User: The target is CI repressor.

Target sequence: MAATPYHDWYLAEWLETLRLKQADLARLTDWDKRKVSHLVSGKQPYRRDEVNEAAFALNIQPFELLMPPERAMALRQLYASSLTIAAETQSPYVAEPPADPISTIRKSA

Starting binder: SMDAMLDILFLPEVNLLDKYGISDSATIADMADRRAERVVQKEFPGLSPGEKRRMHAEIKQQLIAKIKAKLRERARARNQ

The predicted pose of the binder on its target:
Amino acid sequence: MAATPYHDWYLAEWLETLRLKQADLARLTDWDKRKVSHLVSGKQPYRRDEVNEAAFALNIQPFELLMPPERAMALRQLYASSLTIAAETQSPYVAEPPADPISTIRKSA
Amino acid sequence: SMDAMLDILFLPEVNLLDKYGISDSATIADMADRRAERVVQKEFPGLSPGEKRRMHAEIKQQLIAKIKAKLRERARARNQ
Repeated sequence: MAATPYHDWYLAEWLETLRLKQADLARLTDWDKRKVSHLVSGKQPYRRDEVNEAAFALNIQPFELLMPPERAMALRQLYASSLTIAAETQSPYVAEPPADPISTIRKSA
Repeated sequence: SMDAMLDILFLPEVNLLDKYGISDSATIADMADRRAERVVQKEFPGLSPGEKRRMHAEIKQQLIAKIKAKLRERARARNQ
């Protein structure tokens, strides 16, 4: 286990949680097996592009790689709860479940 | 064949949801939305933007249904 003085990533934990093997990550990113092994073990420091590429391969947000999967999922549930509350306050007389969260345009955020 | 492709691709999302006991529709829809976007980008890159939006919406709805069904299946297996 390598100790770092800076924020570390949780690539190994995400693979385990998603039940994906290092070979799956290699195939999805087109990284060779040695690079995957070194990034997962922490023998090689990760770069911004590798955070983006790994996140895309795992179908998670890049910032989620920088937190334990448990915390990322708690945040997703908190976000989902806020959307449900907002929808319910806008349509108090119609008892229908939210169909889908509408993709938000992030230009003002 | 799309149904068969999606049957393979959604399992990581189910594993994540199942591990943390998450079944709320909004979270499932958000995860399905992201997977649908990736499928459209990878498997249907030649579609027009309008066609991509329609394909994305169709794939998303199929994924939501598959994820919910698989979670129910796994919950029943645990009760046996």

Expert: All structures and binding outcomes here are computed predictions, not measurements.

User: Is it true that M31S+R35Q would leave binding unaffected?

Expert: Yes, predicted binding is essentially unaffected. In the binder's second helix, M31 packs on target M73 and R35 on target N59. Their smaller, polar replacements only graze N59. Binder D24 loses a hydrogen bond to target Q77, while binder E13 gains a salt bridge to target R76, which may compensate. The starting design remains the baseline.

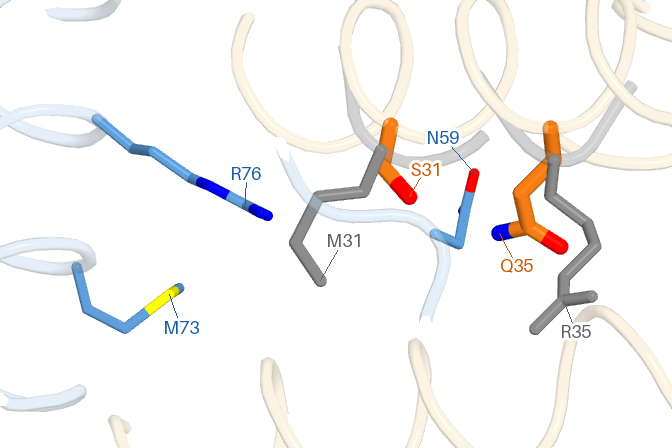
M31S+R35Q near target N59, M73 and R76, with old side chains gray, new ones orange and target residues blue. Here and below, any dashes link polar atoms that lie close in one sampled model; only those that persist from model to model count as bonds in the text.

User: What does K19R do to binding?

Expert: Nothing, by prediction. K19, in the binder's first helix, rests against target T17, whereas arginine forms a salt bridge with target E16. The charges match, but the new pairing brings no evident gain, and the swap is not kept.

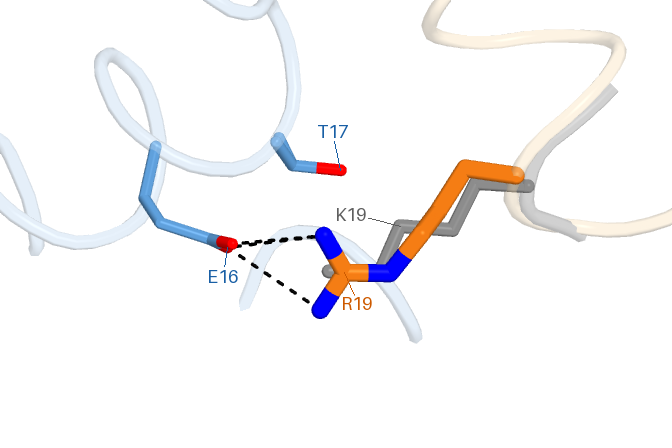
K19R with target E16 and T17.

User: Does L17P+R34L retain less affinity than the baseline?

Expert: Yes, less is predicted. Binder L17 only brushes target M73, and R34, in the second helix, packs on target Q61. The variant has no reliable pose. Proline could disrupt the first helix, and leucine removes a charge, but the two effects cannot be separated.

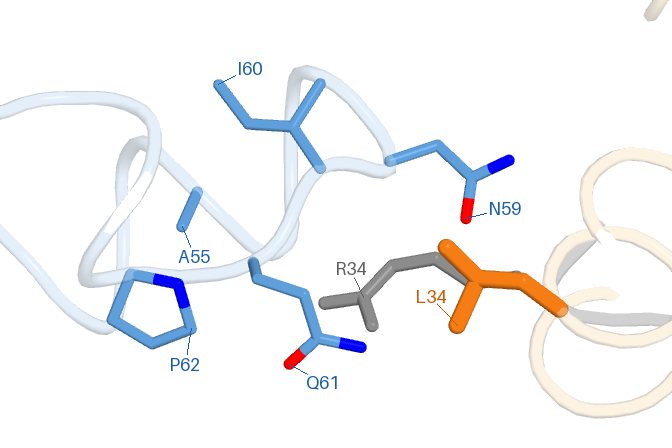
R34L laid onto the baseline pose, near target N59, I60 and Q61.

User: Would A65E strengthen the binder's grip?

Expert: No, modelled binding stays roughly where it was. Position 65 lies in the binder's third helix, where neither alanine nor glutamate makes lasting contact with the target. The baseline stands.

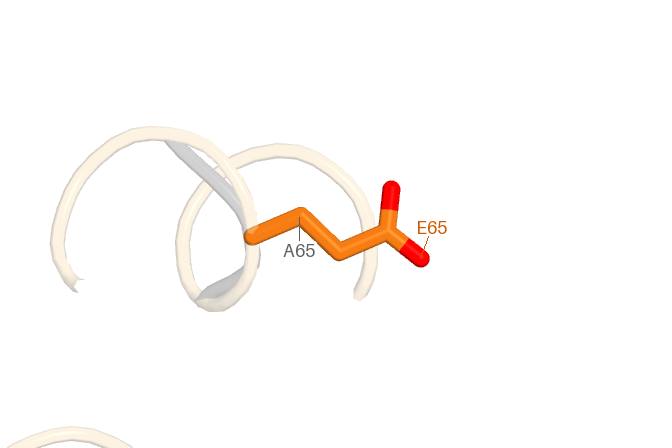
A65E with the old binder laid onto the new pose and no target residue close enough to draw.

User: Is L16N+R34E a better binder than the baseline?

Expert: No, it is predicted to be poorer, and its placement is uncertain. Binder L16 lies against target W14, L18 and M73, a hydrophobic patch that polar asparagine should suit badly. R34E also reverses the charge beside target Q61, so either swap could be responsible.

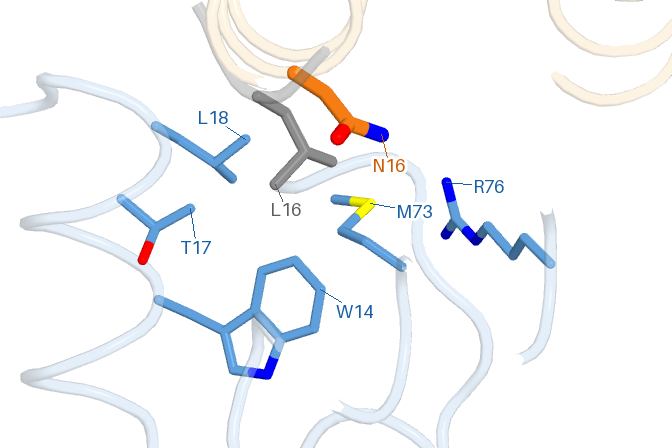
L16N with target W14, L18 and M73.

User: How would P12V+E13R change the interaction?

Expert: It is expected to weaken it greatly. In the binder's first helix, P12 packs on target L18 and E13 hydrogen-bonds to target N59. No convincing pose emerges for the variant. Valine changes the local shape and arginine replaces a hydrogen-bond acceptor with a donor, so both are suspects.

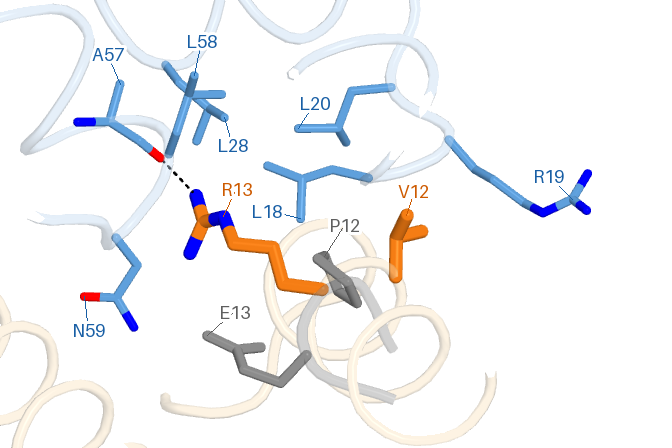
P12V+E13R near target L18, L20, L58 and N59.

User: Would A29I leave binding unaffected?

Expert: No, predicted binding rises, and this becomes the baseline. Neither residue at this second-helix position steadily touches the target, but the pose shifts. Binder P12 reaches target L20, the backbone of binder M31 hydrogen-bonds to target N59, and binder R35 bonds to the backbone of target A57. Binder I22, D24 and A26 let go of target M73, Q77 and A80. The bulkier isoleucine may act indirectly, by changing how the binder's helices sit.

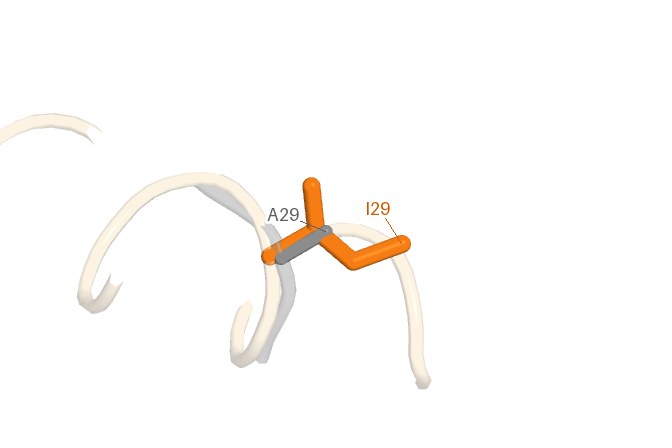
A29I with the old binder laid onto the new pose and no target residue close enough to draw.

User: What is the consequence of M31E+R35T?

Expert: Decline, as computed. Binder E31 forms a salt bridge with target R76 in place of the backbone bond to N59, and T35 bonds to target N59 rather than the A57 backbone. As the pose moves, binder P12 leaves target L18 and L20, and binder N15 loses its bond to the L18 backbone. The new polar contacts apparently do not repay those losses.

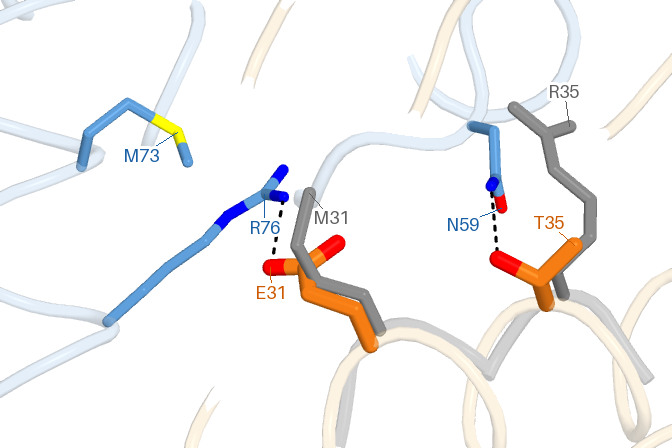
M31E+R35T near target N59, M73 and R76, with the old binder laid onto the new pose.

User: Does K42Y hold less affinity than the baseline?

Expert: Yes, it is predicted to hold less. K42, in the binder's second helix, forms a salt bridge with target D30 and hydrogen-bonds to the backbone of target R27 and L28. Tyrosine packs on target F56 instead, and the pose shifts, costing binder P12 its contact with target L20. A positive charge seems more useful here than an aromatic ring.

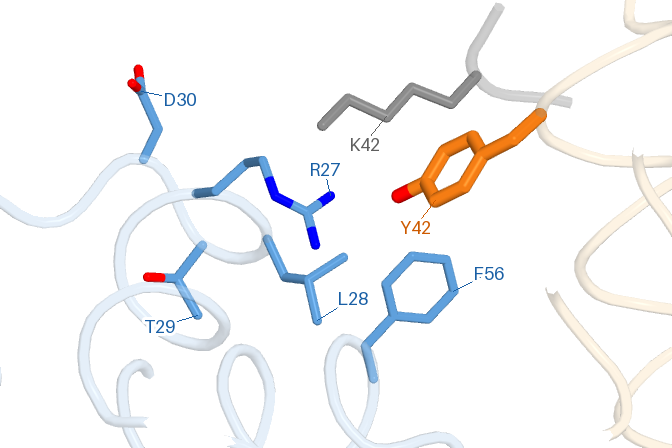
K42Y with target R27, L28, D30 and F56.

User: Would R38K tighten the grip?

Expert: No, the predicted grip is far weaker, with no dependable pose. From the second helix, binder R38 hydrogen-bonds to the backbone of target L28 and packs on target F56 and A57. Lysine keeps the charge, so what matters is probably arginine's reach and its flat group of hydrogen-bond donors.

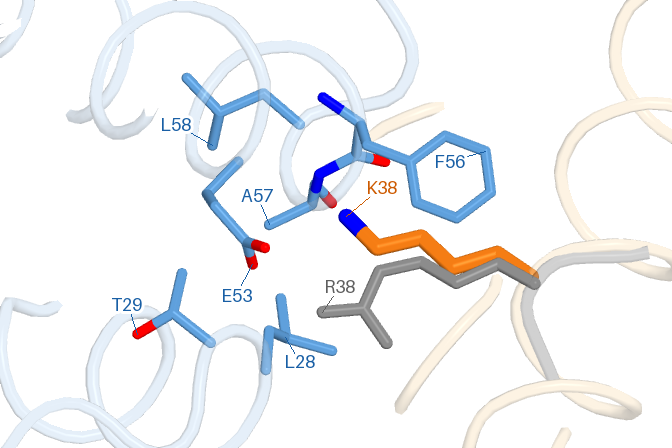
R38K laid onto the baseline pose, near target L28, F56 and A57.

User: Is K19R+Q62R a better binder than the baseline?

Expert: Yes, far better by prediction, and it becomes the baseline. Binder R19 rests on target T17 as lysine did, and third-helix position 62 has no steady target contact before or after. The pose shifts: binder P12 trades target L18 for L58, and binder R74 moves away from the like-charged target R19. That may help, but the swapped residues' own contacts do not explain the gain. K19R alone was neutral on the starting design, which does not settle the credit here.

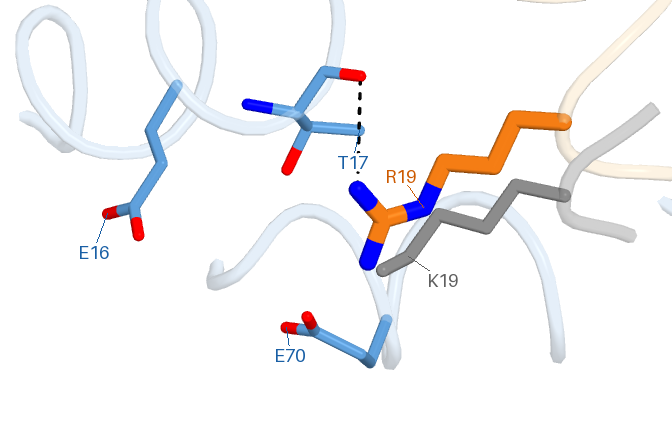
K19R with target E16, T17 and E70.

User: How would L16V+Y20H affect the interaction?

Expert: It would weaken it sharply, according to the prediction, leaving the pose unresolved. Binder L16 packs on target L18 and M73, and binder Y20 also on M73. Valine is shorter and histidine smaller and more polar, so together they probably cover this hydrophobic surface poorly.

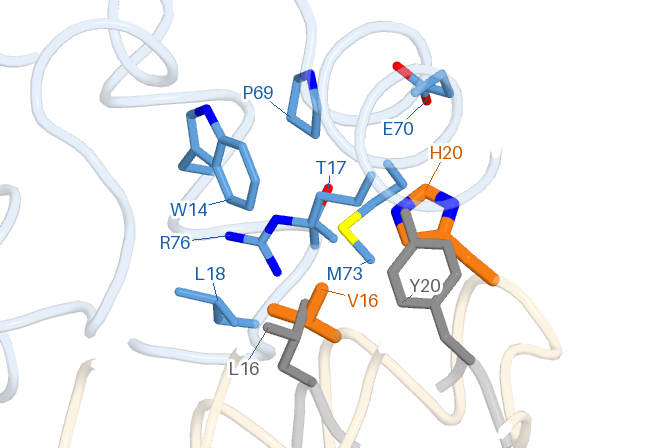
L16V+Y20H near target W14, L18 and M73.

User: Is it true that L16G alone would leave binding unchanged?

Expert: No, predicted binding drops steeply. Glycine loses target M73 and hardly reaches target L18. Binder Y20 gains a hydrogen bond to target T17, but binder R38 loses its bond to the target L28 backbone. This single swap shows that L16 matters, probably both for filling the patch and for steadying the helix.

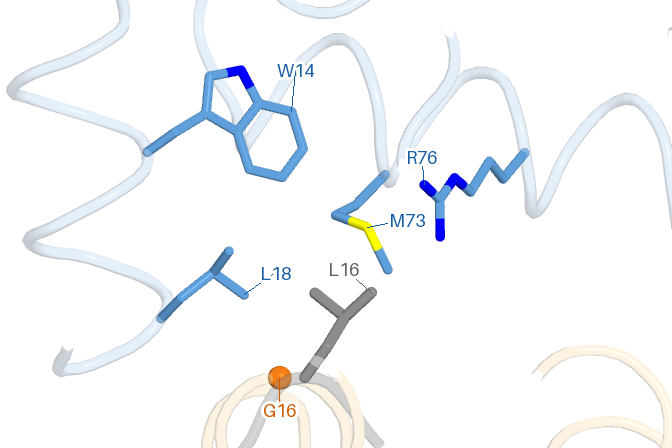
L16G with target W14, L18, M73 and R76.

User: What follows from L9H+R35Q?

Expert: Decline, and a large predicted one. L9, in the binder's first helix, packs on target L28, a contact histidine fails to keep. Binder Q35 bonds to target N59 instead of the A57 backbone, and the shifted pose takes binder P12 off target L20 and L58. R35Q was tolerated alongside M31S, but before R35 had its backbone bond, so neither swap can be cleared.

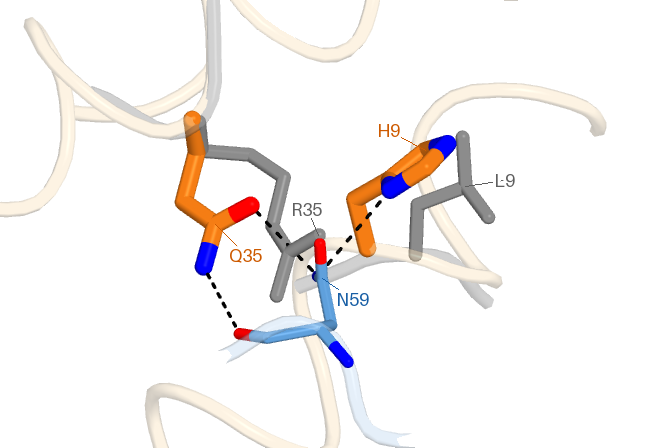
L9H+R35Q near target N59, with the old binder laid onto the new pose.

User: Does R34Y+K42N retain less affinity than the baseline?

Expert: Yes, far less is predicted. Binder R34 hydrogen-bonds to target N59, despite lying near the like-charged target R76. Tyrosine packs on target F56, N59 and D100 without that bond. Binder N42 loses the salt bridge to target D30, and in the altered pose binder R38 releases the target L28 backbone. The added packing seems a poor trade for these polar anchors.

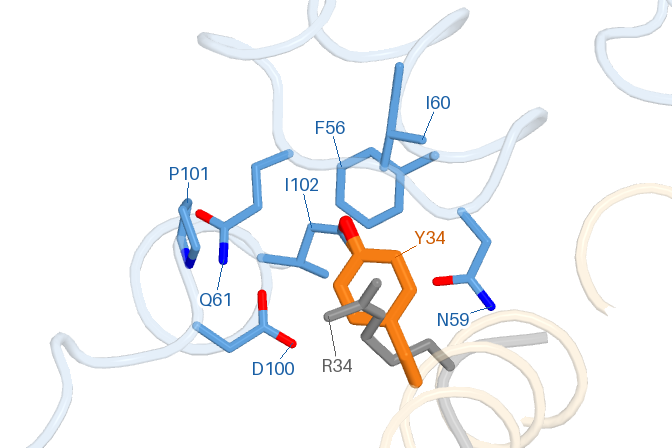
R34Y with target F56, N59 and D100.

User: Would R19W+R35K strengthen the hold?

Expert: No, the modelled hold is much weaker, and no pose can be trusted. Binder R19 packs on target T17, and binder R35 bonds to the target A57 backbone. Tryptophan brings uncharged bulk near the target's acidic E16, while lysine may not reproduce arginine's bond. Their shares in the loss are unknown.

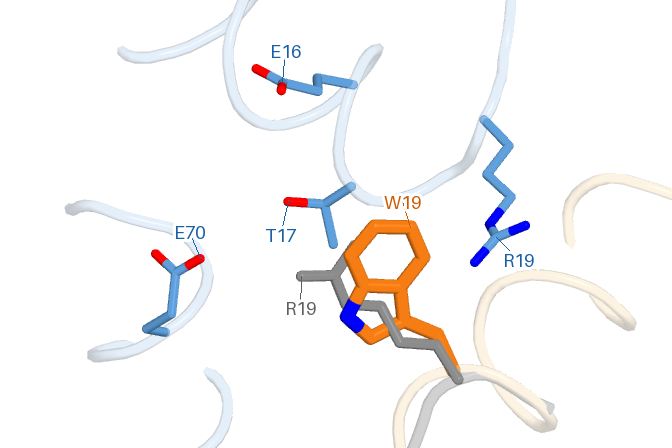
R19W laid onto the baseline pose, near target E16, T17 and E70.

User: Which design is best overall, and what does this target want?

Expert: The best carries K19R+A29I+Q62R. It is predicted to bind far better than the start, with a confidently modelled interface.

Final binder: SMDAMLDILFLPEVNLLDRYGISDSATIIDMADRRAERVVQKEFPGLSPGEKRRMHAEIKQRLIAKIKAKLRERARARNQ

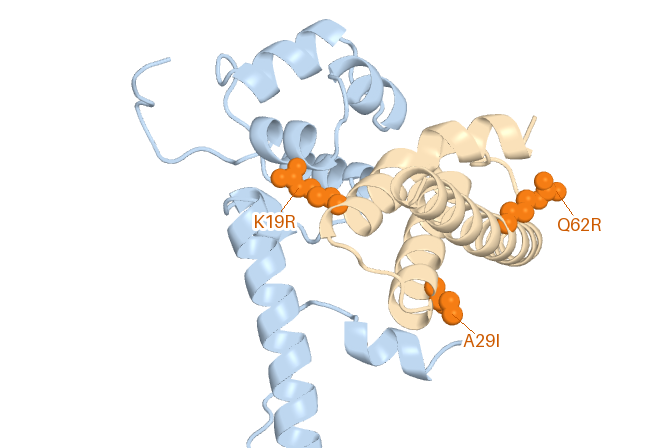
The whole final complex, with the target pale blue, the binder pale orange and side chains that differ from the start as orange spheres.

The predictions favor a largely nonpolar face on the binder's first helix: L9 on target L28, P12 on target L20, L28 and L58, L16 on target L18 and M73, and Y20 on M73. Alongside, binder E13 hydrogen-bonds to target N59 and binder N15 to the target L18 backbone.

On the second helix they favor long, positive hydrogen-bond donors: R34 at target N59, R35 at the target A57 backbone, R38 at the target L28 backbone and K42 at target D30. Single swaps support L16, R38 and K42 most directly, while the other contacts were changed only in pairs or not at all.

They argue against stripping the side chain from binder position 16, treating lysine as equal to arginine at 38, or giving up the charge at 42. Positions outside the interface deserve attention too, since both predicted gains include one and come with a shifted pose.